Side-chain changes in a minibinder against an IreB family regulatory phosphoprotein

The target was an IreB family regulatory phosphoprotein from Eubacteriales, possibly a single domain of the full protein. Its site was largely helical, running from R52 to N70 with contributions from earlier residues such as L7, Y11, I22 and L30. Nonpolar side chains, including I59, V60, Y63, I64 and L67, lay alongside the acidic E54, E58 and D62.

Target sequence: MTDAERLRLIYSALQERGYAPINQIVGFLLTGDPTYITNHNGARSLAGRINRSELLSEIVADYIQALVENKD

Starting binder sequence: SAREIARLILEAAKKTGQAAETLARLIPTMIPLIREEGPAVGEPFLEAFQQKRPFLRRFFRENGLGETFARFEREIDEIMQ

Computed backbone of the complex, before any changes:
Amino acid sequence: MTDAERLRLIYSALQERGYAPINQIVGFLLTGDPTYITNHNGARSLAGRINRSELLSEIVADYIQALVENKD
Amino acid sequence: SAREIARLILEAAKKTGQAAETLARLIPTMIPLIREEGPAVGEPFLEAFQQKRPFLRRFFRENGLGETFARFEREIDEIMQ
Repeated sequence: MTDAERLRLIYSALQERGYAPINQIVGFLLTGDPTYITNHNGARSLAGRINRSELLSEIVADYIQALVENKD
Repeated sequence: SAREIARLILEAAKKTGQAAETLARLIPTMIPLIREEGPAVGEPFLEAFQQKRPFLRRFFRENGLGETFARFEREIDEIMQ
């Protein structure tokens, strides 16, 4: 299972529990603290398996590209 | 994918007028990771930063974060030397 797939499942679990998923994911990425992520559907366990360094680099790179495209 | 998540983060940040602030929170987390683990772990970020540096400089300046971005540029240049 890829880290991107893990993040998608984490997003869904947070959303089902009524959190703002992006805020929680950003908090996790900034701190490495898995308690930002709900236990629902095993999402916190998935967060513990993420290679945060590599994922963060990819996400920030893609964020920059999306800003340049300015199409959201 | 990482692209899909990044676009969701940007969309949420734009709705609250925080696209620049969000990026300003994300970039400094990359600096210690690259210093600790080496530049290979940050290669996607470093490539994007270098390719889009003029855009990012203008973007941060327009949002009142020009000095913040100048600090990021200095730190990145030190790492890449």

The 81-residue binder met this site with three helices. All structures and binding outcomes were computed rather than measured. Each candidate was compared with the reference, the best design up to that point, beginning with the starting binder. Below, target residues are labelled as such, and all others belong to the binder.

1. G42N changed a glycine in helix 3 that only grazed target S57. The variant looked like a worse binder than the reference in the prediction and was dropped. The asparagine lay against target S57 and hydrogen-bonded to target S53, but helix 1 lost contacts with target L7, Y11 and I22. Making room for a side chain here may have shifted the binder at the expense of nonpolar packing elsewhere.

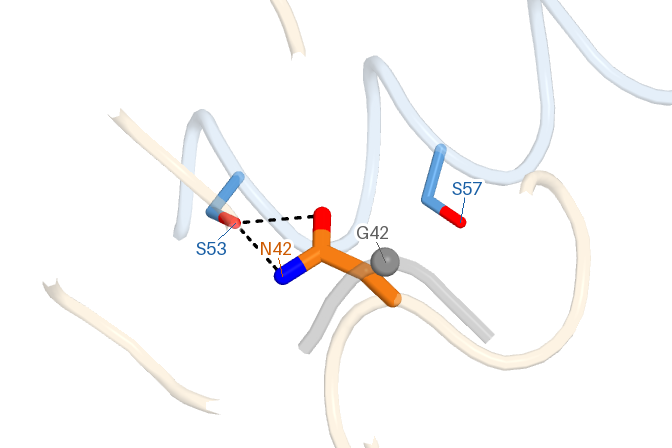
G42N near target S53 and S57, with the old side chain gray, the new one orange and target residues blue, as in all close-ups. In every panel, a dashed line is a polar contact in that particular model; only those that persist from model to model count as bonds in the text.

2. R7M replaced a helix 1 arginine that rested against target A66 and formed a salt bridge with target E69. The change seemed neutral for predicted binding and was not kept. Methionine only brushed target A66 and N70, while R3 took up a salt bridge with target E69, which may have offset the loss.

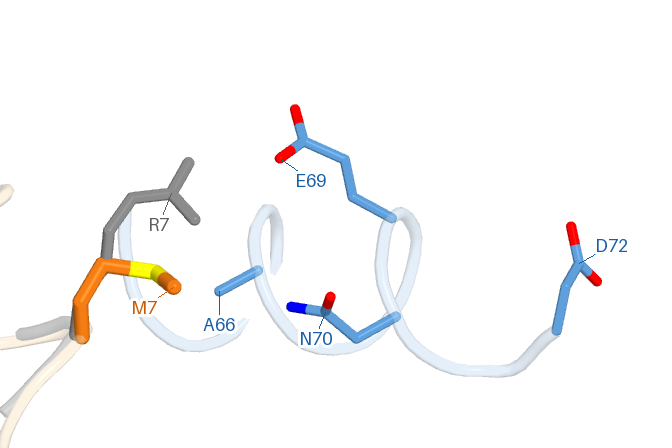
R7M with target A66, E69, N70 and D72.

3. V41T altered a helix 3 valine that contacted target S53 and E54 and shared a backbone hydrogen bond with target S57. Introduced into the reference, it preserved predicted binding, and the reference stood. Threonine retained only the contact with target S53. Its similar branched shape probably suited this polar patch about as well as valine did.

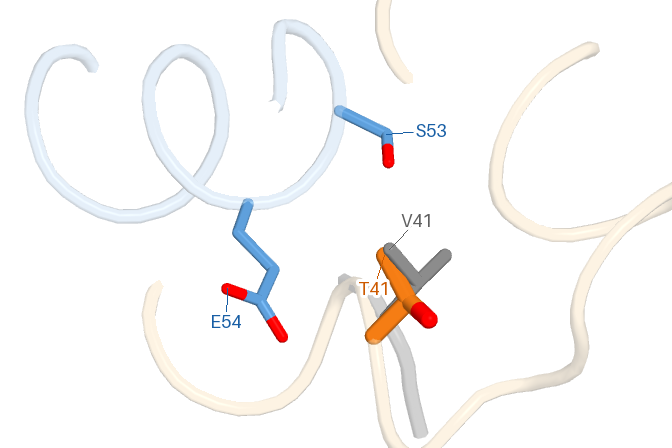
V41T with target S53 and E54.

4. R3S replaced a helix 1 arginine that engaged target D62 through packing, a salt bridge and a backbone hydrogen bond. The computed verdict was stabilizing for binding, and this candidate became the reference. Serine kept the backbone bond. Elsewhere, K14 gained a hydrogen bond to target N70, and R7 lost its salt bridge to target E69. The contacts did not readily explain the gain, although exposed salt bridges often contribute little because water competes for both partners.

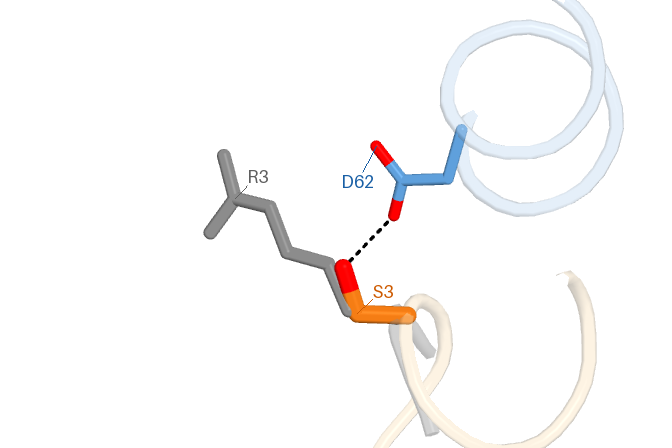
R3S with target D62.

5. A6N changed a helix 1 alanine nestled among target I59, D62 and Y63. The variant was predicted to be a far worse binder than the reference and was discarded. Asparagine held on to target I59 alone, and the pose shifted, separating A2 from target E58 and breaking the S3 backbone bond to target D62. The amide was probably too large for this tight space.

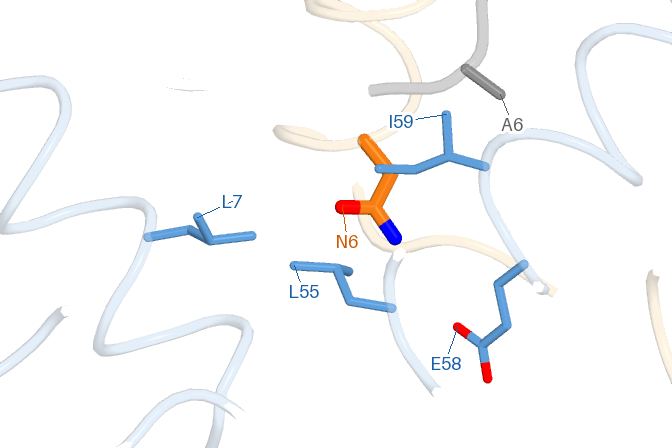
A6N, with the old binder laid onto the new pose, beside target L7, L55, E58 and I59.

6. A6G removed the methyl group that the same alanine placed against target I59, D62 and Y63. Modelled binding seemed essentially unaffected, and alanine was retained. Glycine gave up that packing but made a backbone hydrogen bond to target D62, as did R7, which also regained its salt bridge to target E69. The position apparently tolerated lost volume better than added bulk.

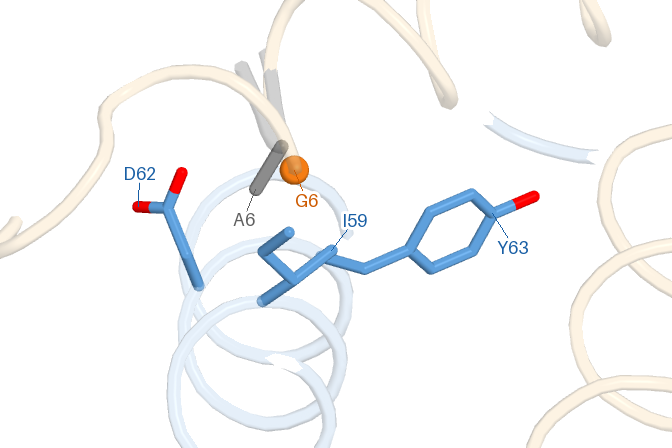
A6G with target I59, D62 and Y63.

7. F55R replaced a helix 3 phenylalanine lying against target L67 and V68. In the reference background, it loosened predicted binding and was rejected. Arginine still touched target V68 and hydrogen-bonded to its backbone, but lost target L67. A flexible, charged side chain was probably a poor substitute for a nonpolar ring on this hydrophobic patch.

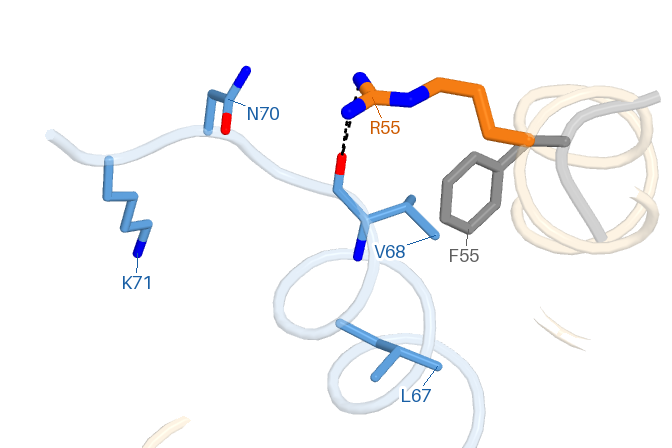
F55R with target L67, V68, N70 and K71.

8. F55Y added a hydroxyl to the same ring over target L67 and V68. The change was computed to destabilize binding, so phenylalanine stayed. Tyrosine preserved both contacts and reached target K71, while F45 lost its packing against target S57, as it had with F55R. The local contacts did not explain the decline, but both results suggested a preference for a wholly nonpolar side chain.

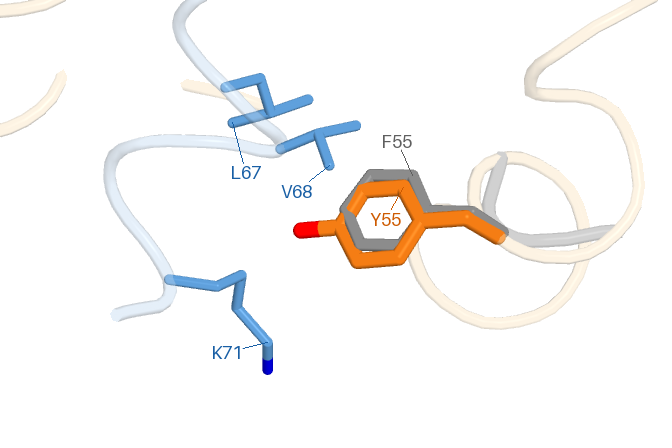
F55Y with target L67, V68 and K71.

9. A6S added a hydroxyl to the alanine set among target I59, D62 and Y63. The variant looked neither better nor worse than the reference in predicted binding and was not adopted. Serine remained against target D62 and Y63 and hydrogen-bonded to the backbone of target I59. Taken with the glycine and asparagine results, this suggested that size mattered more than polarity here.

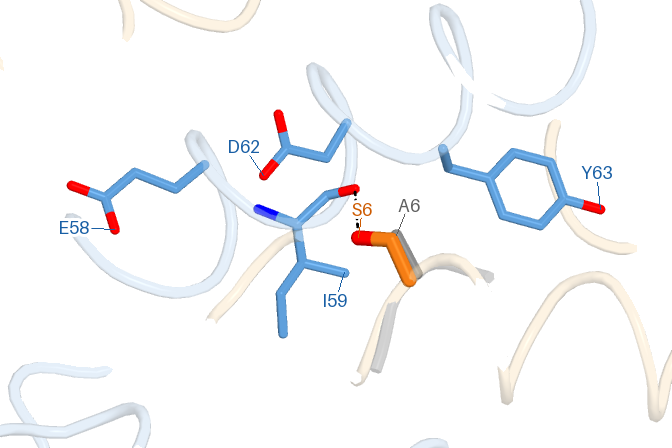
A6S with target E58, I59, D62 and Y63.

10. E43T changed a helix 3 glutamate at the rim of the interface, in only marginal contact with target S57. It seemed to hurt predicted binding and was set aside. Threonine was equally peripheral, and R7 regained its salt bridge to target E69, so the contacts offered no explanation. One possibility was that threonine, a branched residue with low helix propensity, supported helix 3 less well.

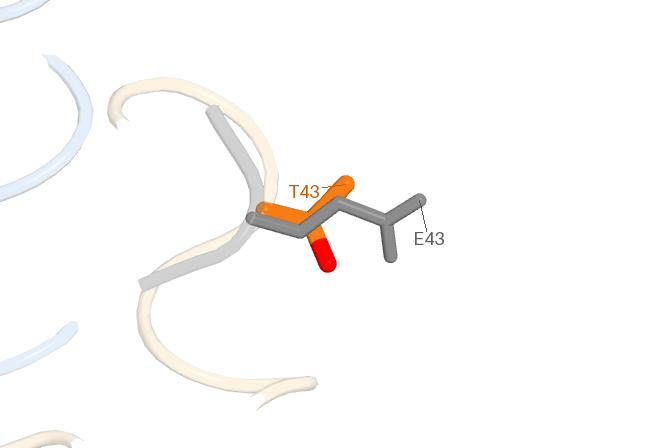
E43T, with no target residue close enough to be drawn.

11. L8V shortened a helix 1 leucine that contacted target Y11 and I22 in the reference. The substitution was predicted to loosen binding, and leucine was kept. Valine still met target I22 but no longer reached target Y11, suggesting that leucine's length was needed to cover both.

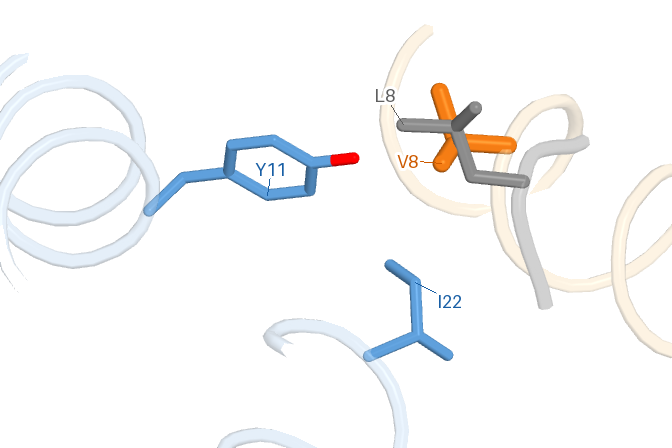
L8V with target Y11 and I22.

12. A19L enlarged a helix 2 alanine whose backbone hydrogen-bonded to target Y63. The computed effect on binding was destabilizing, and the change was dropped. Leucine kept the hydrogen bond and added contact with target L67, while F59 reached target K71. These gains did not account for the result, though leucine may have crowded a spot where L10, F55 and F59 already met target L67.

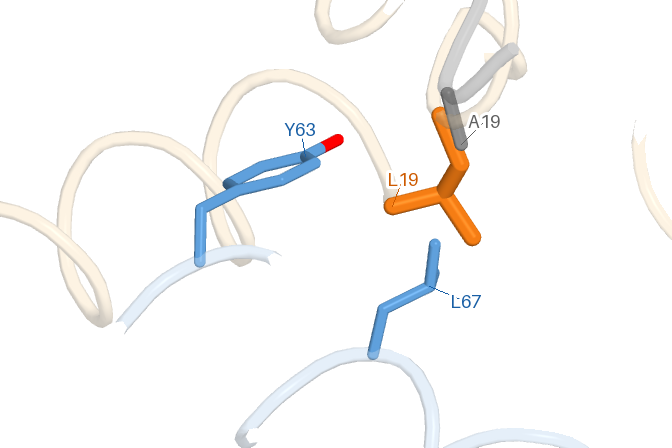
A19L with target Y63 and L67.

13. E43R reversed the charge of the rim glutamate that skimmed target S57. The variant looked like a better binder in the prediction and became the reference, now carrying R3S+E43R. Arginine also made little direct contact, but neighbouring G42 gained a backbone hydrogen bond to target S57. A positive, helix-friendly residue may have complemented target E54 and E58 at a distance. Removing the negative charge was evidently not sufficient, given the E43T result.

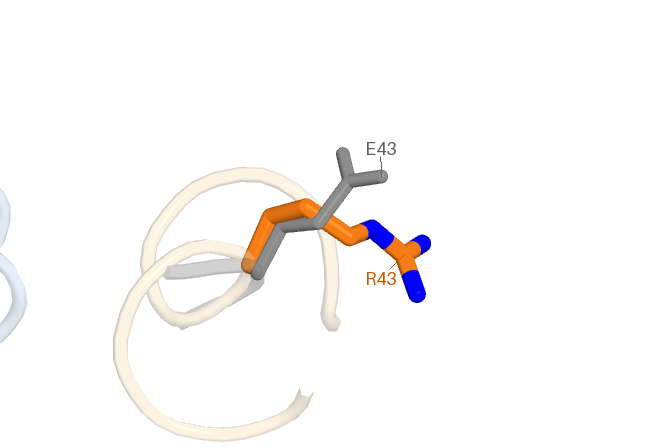
E43R, with no target residue near enough to be shown.

14. A2V enlarged an alanine at the start of helix 1 that, in the reference, lightly touched target L55, E58, I59 and D62. The change seemed to help predicted binding and was carried forward. Valine settled against target A4, L55, E58 and I59. Elsewhere, R7 recovered its salt bridge to target E69, and A6 lost contact with target Y63. The larger side chain probably filled a mostly nonpolar recess that alanine had left partly empty.

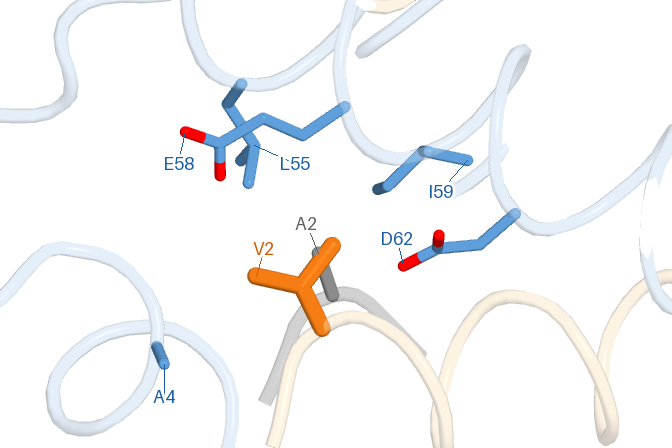
A2V with target A4, L55, E58, I59 and D62.

15. M30Y replaced a helix 2 methionine that lay against target L56 and S57. Built into the reference, it greatly loosened predicted binding and was rejected. Tyrosine kept both contacts, also touched target S53 and hydrogen-bonded to its backbone, but the G42 bond to target S57 disappeared. The rigid ring probably fitted poorly in a space to which flexible methionine could conform.

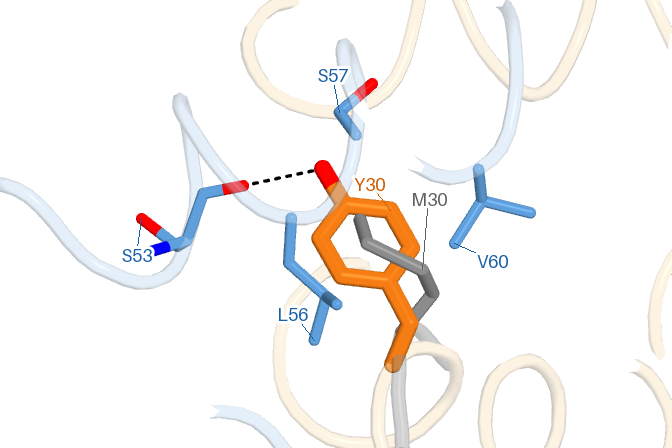
M30Y with target S53, L56, S57 and V60.

16. V2I added a carbon to the valine that contacted target A4, L55, E58 and I59. The computed verdict was stabilizing for binding, and the candidate became the reference. Isoleucine met the same residues, so the gain likely came from filling the recess more completely.

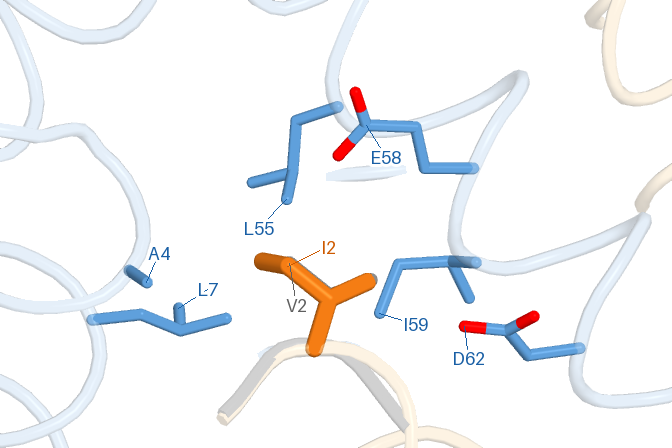
V2I with target A4, L7, L55, E58, I59 and D62.

The best design overall carried A2I+R3S+E43R. It was predicted to bind far better than the starting binder, and its interface was modelled with confidence.

Final binder sequence: SISEIARLILEAAKKTGQAAETLARLIPTMIPLIREEGPAVGRPFLEAFQQKRPFLRRFFRENGLGETFARFEREIDEIMQ

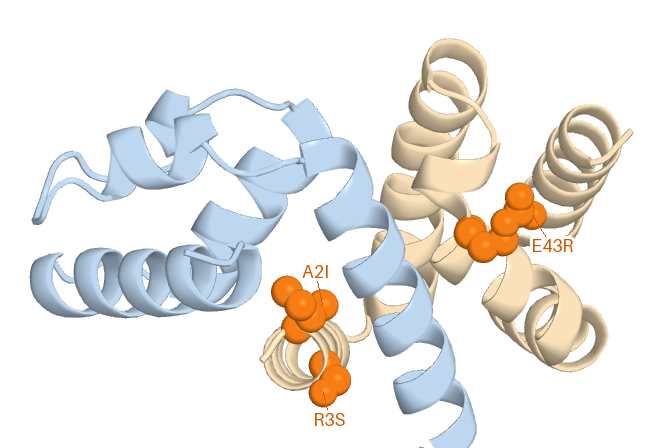
The final complex, with the target pale blue, the binder pale orange and side chains that differ from the start shown as orange spheres.

Overall, the predictions favored a closely fitted nonpolar interface. They preferred isoleucine at binder position 2 against target L55 and I59, leucine at 8 spanning target Y11 and I22, methionine at 30 against target L56, and phenylalanine at 55 over target L67 and V68. I9, L10, L23, L26 and F45 covered much of the remaining hydrophobic surface, including target V60, Y63 and I64, but were not varied. Near the target's acidic residues, serine was favored at position 3 and arginine at 43, while positions 7 and 41 tolerated the changes tried.

The predictions also favored keeping positions 6, 19 and 42 small. The changes they disfavored most were asparagine at 6 and tyrosine at 30, followed by added bulk at 19 or 42, a shorter side chain at 8, polar groups at 55 and threonine at 43. An extra hydrogen bond or salt bridge was not, by itself, a reliable sign of better predicted binding.